Q: The target is the bacterial histidine biosynthesis bifunctional protein HisIE.

Target sequence: MQLLEKLHFNEKGLIPAVIADATDGKALTLCYMNKDAVVKTIETGKIHVFRRSQNRLMLKGETSGHIQSVKRIYFDCEGNSLVFMVEQHVAACHAGYKSCYYREYIPQTNSIQVVEEKVFDPENVYK

Starting minibinder: SNMTVPEIVDYYINLAIEEALKAKSKEEAREVFKKYKELMAEALMAAFGGPELKYDPDFMDFLMEYEYKMREDIREALENQ

Modelled complex:
Amino acid sequence: MQLLEKLHFNEKGLIPAVIADATDGKALTLCYMNKDAVVKTIETGKIHVFRRSQNRLMLKGETSGHIQSVKRIYFDCEGNSLVFMVEQHVAACHAGYKSCYYREYIPQTNSIQVVEEKVFDPENVYK
Amino acid sequence: SNMTVPEIVDYYINLAIEEALKAKSKEEAREVFKKYKELMAEALMAAFGGPELKYDPDFMDFLMEYEYKMREDIREALENQ
Repeated sequence: MQLLEKLHFNEKGLIPAVIADATDGKALTLCYMNKDAVVKTIETGKIHVFRRSQNRLMLKGETSGHIQSVKRIYFDCEGNSLVFMVEQHVAACHAGYKSCYYREYIPQTNSIQVVEEKVFDPENVYK
Repeated sequence: SNMTVPEIVDYYINLAIEEALKAKSKEEAREVFKKYKELMAEALMAAFGGPELKYDPDFMDFLMEYEYKMREDIREALENQ
């Protein structure tokens, strides 16, 4: 595929990929993909990652069902990073927030503020 | 330990279920889950390179999928009680 000719994977065979909400453009998470993960993601339209701990290519959200369906694909001017615009099912953050970037640092007050609401309770063991 | 990933996960999930079935309140069962997800995380980190893995986004995403599995298995067990 033409895209792979434009990308530069680091010495560990990885490229950083920003995952962003296709609806509002907000960052959801950052992941690192090997070549096979990029190919599988494009072929299936769903974010895949290579998990070194299991030495295998895996669908992100496979167990939780929190799948990220790809809508658009961008890459930077040097081909050193990707952006996937996705439709996020439920949450990208296992703390129960839609985005992993749910805390804001405010330099003026040297303070941290939670700026999102949970979309599910990650510790609820009852229906 | 020389346990595999499935063996570590199954071991802690079964312990979590056993203790959750003895819980006398919703909050006690929630605390059982919190306890065993942390023990499982520690065991998996030890198996794959140590506590610095908590800073590895790939490992943390992998871990959170099994924490989700533990939560759902506990939920199912409590429903069948």

A: All structures and binding outcomes here are computed predictions, with no experiment behind them.

Q: What does the binder edit Y68F do?

A: Predicted binding is unchanged, so the start remains the running best. Either ring on helix 4 rests against target S64, suggesting that the tyrosine hydroxyl adds little.

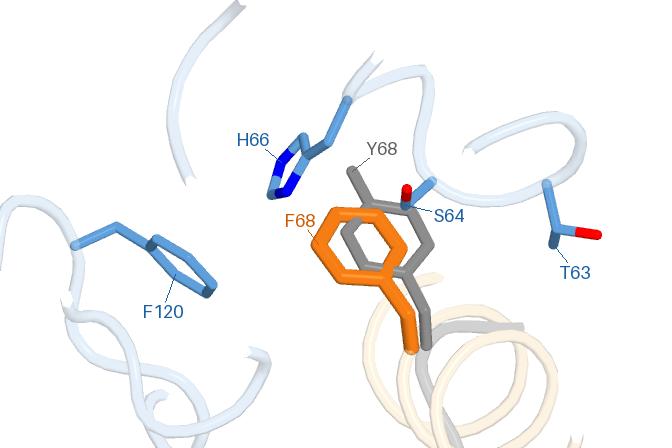
Y68F with target T63, S64, H66 and F120; the old side chain is gray, the new one orange and target residues blue. These views use one predicted model apiece and draw its polar contacts as dashes; the text counts only contacts that most of the models share.

Q: And E65K?

A: It scores below the start, with no reliable pose. The original glutamate hydrogen-bonds to the target's loop backbone at T63 and S64. Lysine cannot accept such bonds, which may explain the drop.

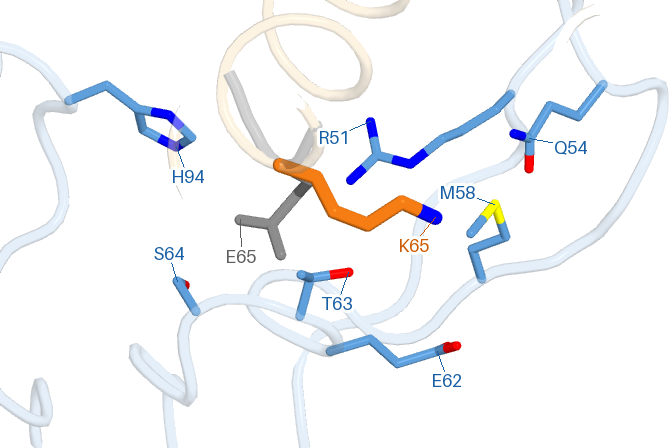
E65K laid onto the earlier design's pose, near target E62, T63 and S64.

Q: What about F33N, on helix 2?

A: It scores level with the start. Phenylalanine lies against target E123 and V125; asparagine still touches V125 and hydrogen-bonds to E123. Binder R30 loses its salt bridge to target E123, so gains and losses may cancel.

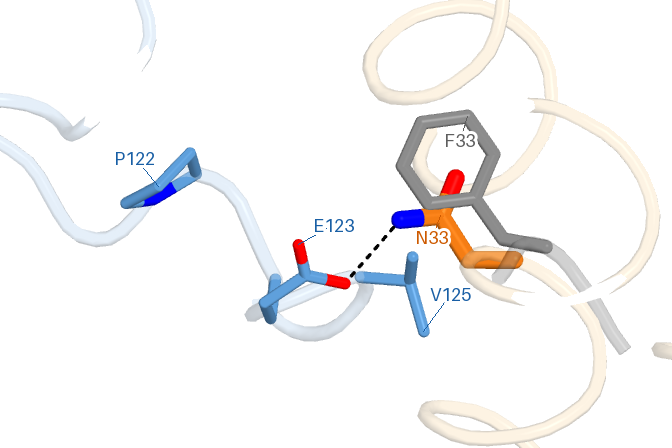
F33N beside target P122, E123 and V125.

Q: How does K69Q fare?

A: It is predicted to bind worse and cannot be placed confidently. The lysine only grazes target T63, so the contacts do not explain this.

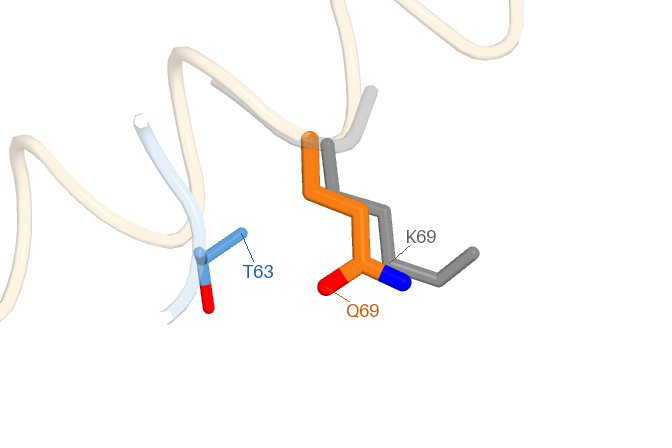
K69Q beside target T63.

Q: And K69S+R75L+E79L?

A: Predicted binding is reduced, and the pose is uncertain. In the start, binder R75 hydrogen-bonds to the target's N124 backbone, and E79 forms a salt bridge with target K127. Leucine side chains can do neither, though K69S could also contribute.

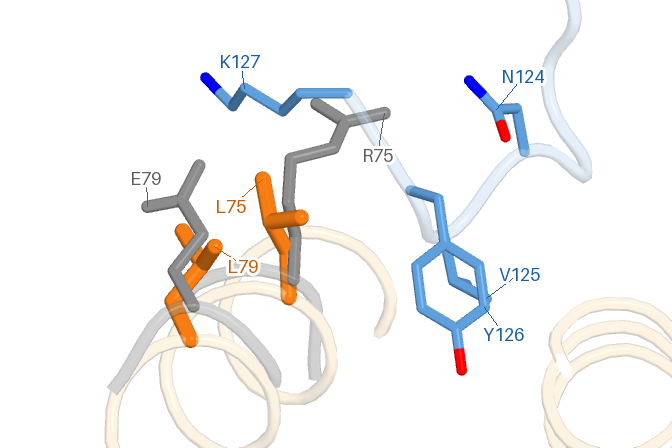
R75L+E79L with target N124, V125, Y126 and K127.

Q: What happens with Y68H?

A: The modelled interaction holds steady. Histidine keeps a flat ring against target S64 and also reaches T63, while binder E79 loses its salt bridge to target K127.

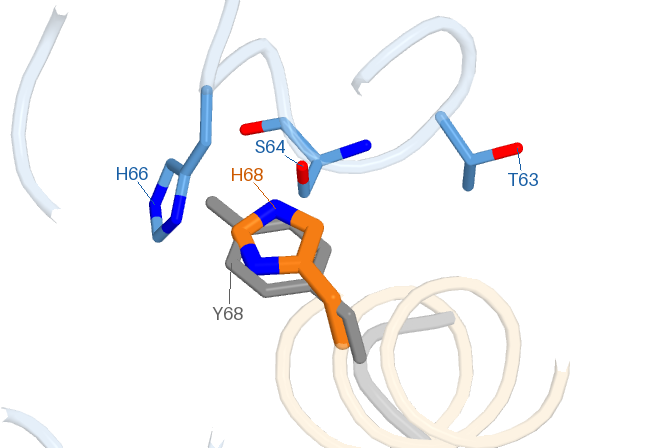
Y68H near target T63, S64 and H66.

Q: How about V5S+K26L+K34T?

A: This candidate scores about the same as the start. Serine and threonine add hydrogen bonds to target Q54 and E123 respectively, and leucine retains contact with target Y126. Salt bridges lost by binder R30 and E79 may offset the additions.

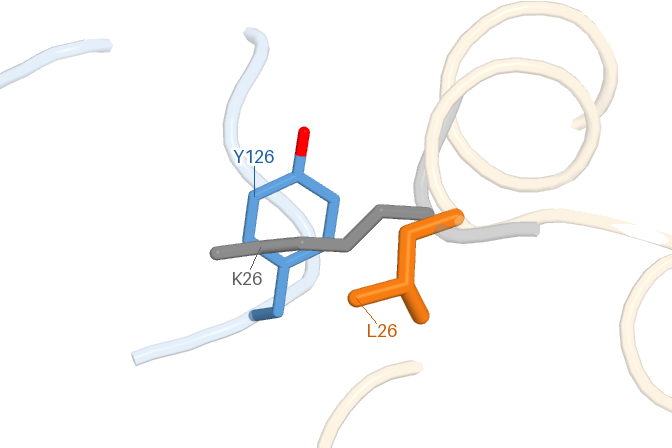
K26L beside target Y126.

Q: And R30K+E65K+I74N?

A: It is predicted to bind more weakly, without a dependable pose. The edits replace an arginine paired with target D121 and E123, the loop-binding glutamate, and an isoleucine against target V125. E65K is unfavorable alone and could suffice.

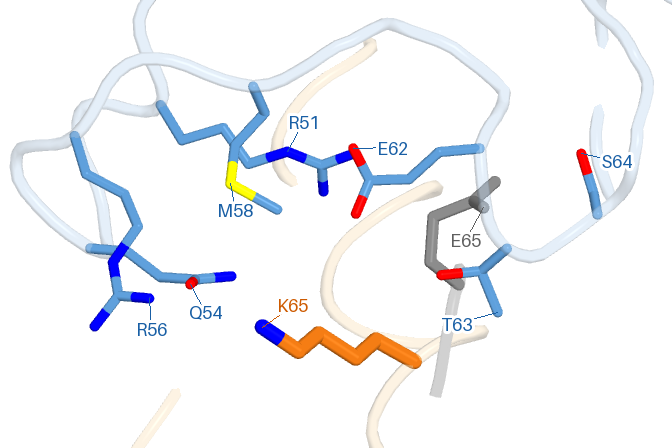
E65K near target M58, E62, T63 and S64.

Q: What does F62L do?

A: Predicted binding is improved, and this becomes the running best. Phenylalanine contacts target R51 and Q54, while leucine keeps only R51. Binder D56 gains a salt bridge to target R52, and binder M64 reaches target C93. Perhaps the smaller side chain lets helix 4 settle better.

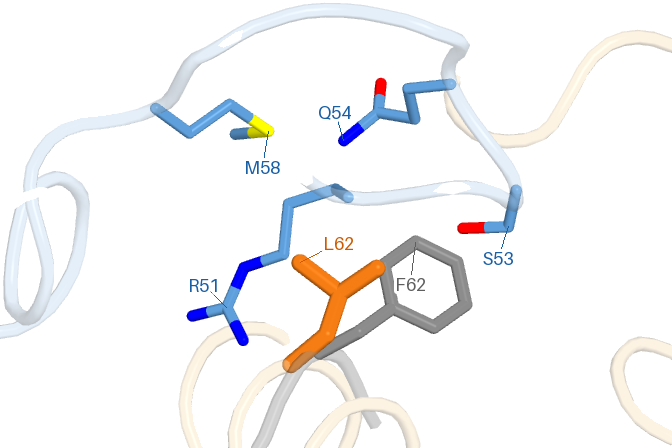
F62L with target R51, S53, Q54 and M58.

Q: With F62L carried forward, what about R71L?

A: Predicted binding is unchanged, and the edit is not kept. Like arginine, leucine lies against target P122 and V125, suggesting that nonpolar contact matters more here than charge.

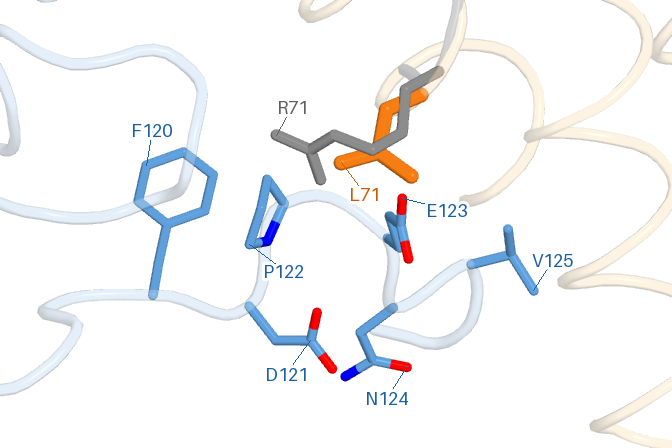
R71L along target F120 through V125.

Q: And D61Y?

A: It scores far below the running best and has no trustworthy pose. The aspartate forms salt bridges with target R51 and K60; a bulky, neutral tyrosine probably suits that positive patch poorly.

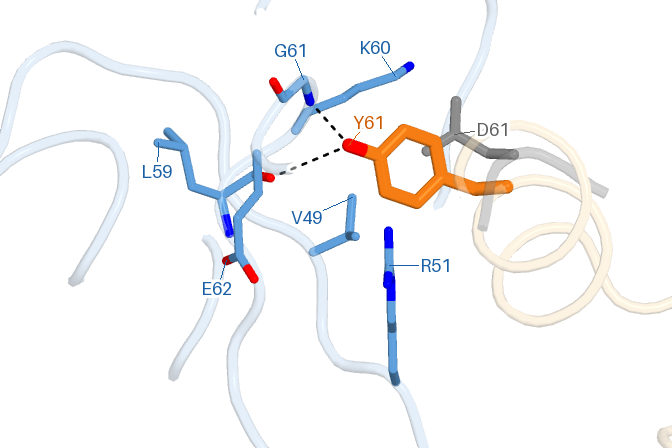
D61Y near target V49, R51 and K60.

Q: How does K34H compare?

A: It scores level with the running best, which stays. Lysine leans on target E123, whereas histidine scarcely reaches it, so that contact appears dispensable.

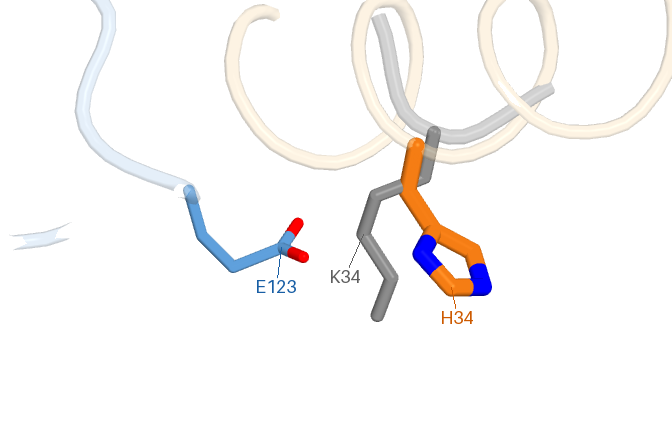
K34H beside target E123.

Q: What about M64G?

A: The modelled interaction gets much stronger, making this the running best. Methionine sits against target C93 and H94. Glycine hardly touches that histidine, but binder D61 now hydrogen-bonds to it through both backbone and side chain, and binder E65 contacts it too. Removing bulk apparently lets these neighbors approach.

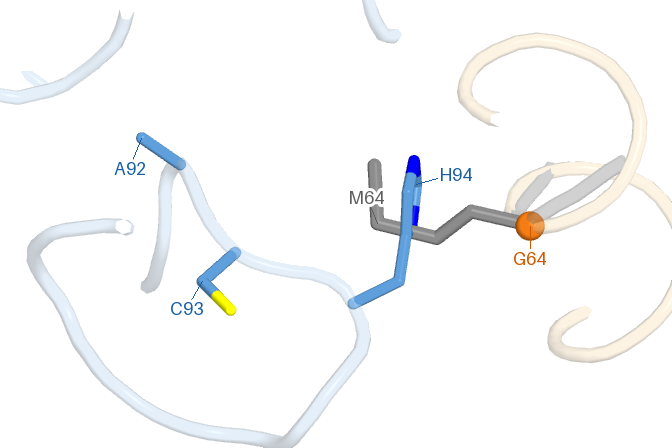
M64G with target A92, C93 and H94.

Q: And V5A+K34R+R71M on top of that?

A: This candidate is predicted to bind more tightly and becomes the running best. Alanine largely gives up valine's contact with target S53 and Q54. Arginine keeps the salt bridge to target E123 and also lies against it. Methionine still covers target P122 through V125, without the hydrogen bond to the N124 backbone. Elsewhere, binder L62 reaches target Q54 and M58. No single edit can be credited.

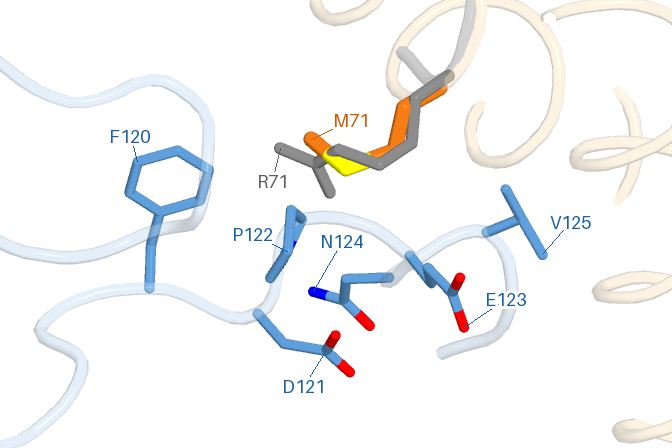
R71M along target F120 through V125.

Q: What does G64K do?

A: Predicted binding is reduced. Lysine makes fuller contact with target H94 than glycine does, but binder D61 and E65 lose their hold on it. As with methionine, a long side chain seems to get in their way.

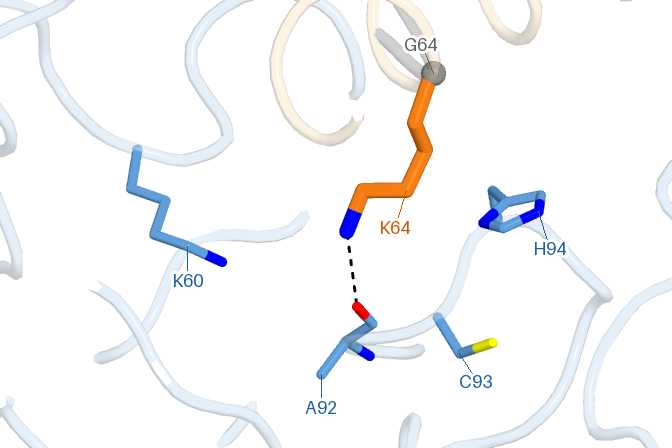
G64K with target K60, A92, C93 and H94.

Q: And F48R?

A: It scores below the running best. Phenylalanine rests against target S53, while arginine hydrogen-bonds to that residue's backbone instead. The bond may not make up for the ring, and positive charge may be unwelcome near target R51 and R52.

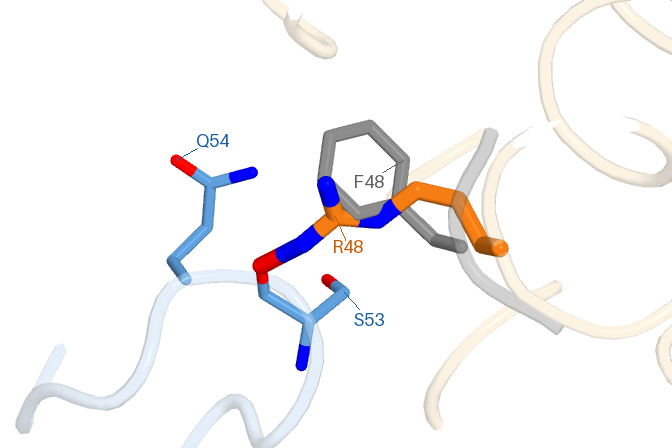
F48R beside target S53 and Q54.

Q: How does Y68N fare?

A: It is predicted to bind far worse. In the running best, tyrosine spans target S64, H66 and F120, whereas asparagine reaches only S64. Since phenylalanine and histidine are tolerated in the starting design, the aromatic ring is probably what counts.

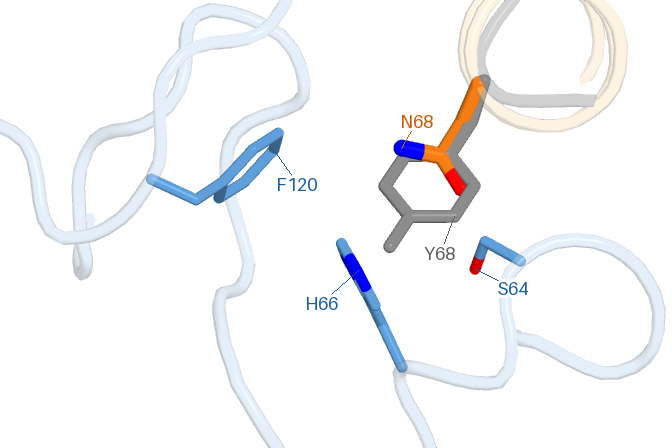
Y68N with target S64, H66 and F120.

Q: What about D61W?

A: The modelled interaction gets much weaker. Tryptophan touches target R51, K60 and H94, but loses aspartate's salt bridges to R51 and K60 and its hydrogen bonds to H94. Together with D61Y, this suggests that aromatic bulk cannot replace a small acid here.

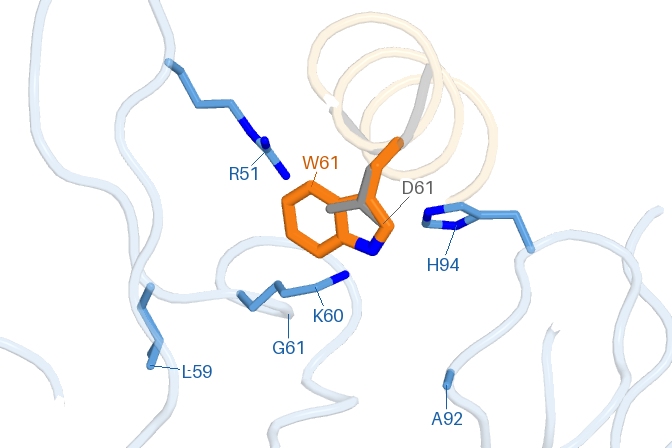
D61W near target R51, K60 and H94.

Q: And L78Q?

A: Predicted binding is unchanged, so the edit is not kept. Leucine only brushes target V125 and Y126, while glutamine hydrogen-bonds to their backbone. Binder R75 and E79 lose some contacts with the same loop, possibly cancelling the benefit.

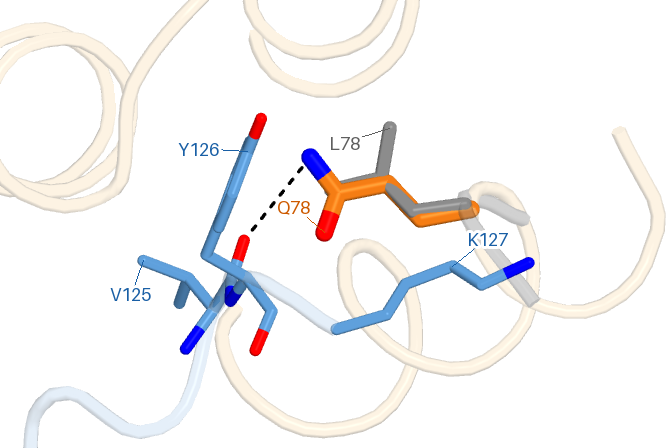
L78Q with target V125, Y126 and K127.

Q: Which candidate is best overall?

A: The one carrying V5A+K34R+F62L+M64G+R71M. It scores far above the start, and its predicted interface is confident.

Its sequence: SNMTAPEIVDYYINLAIEEALKAKSKEEAREVFRKYKELMAEALMAAFGGPELKYDPDFMDLLGEYEYKMMEDIREALENQ

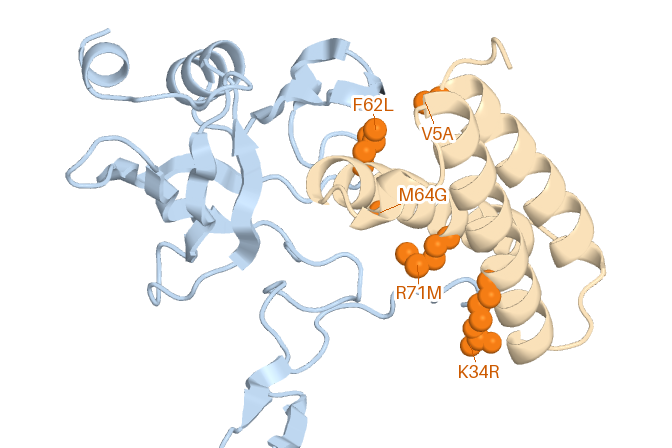
The whole final complex, target pale blue and binder pale orange, with side chains that differ from the start as orange spheres.

Q: What does this target want from a binder?

A: The predictions favor an interface built mainly on helix 4. Binder D61 supplies a small acid for target R51, K60 and H94, and binder E65 accepts hydrogen bonds from the target loop at T63 and S64. Around these acids, they favor leucine over phenylalanine at 62, glycine at 64, an aromatic ring at 68 and, for unclear reasons, lysine at 69. On helix 2, F48 is preferred to arginine against target S53.

Binder F33, R34, M71, I74, R75 and E79 line the target loop from P122 to K127. This region looks more forgiving at binder positions 33, 34, 71 and 78, while 74, 75 and 79 change only within combinations that score lower.

The predictions argue against aromatics at binder position 61, long side chains at 64, charge reversal at 65 and loss of the ring at 68. An added hydrogen bond does not by itself ensure better predicted binding.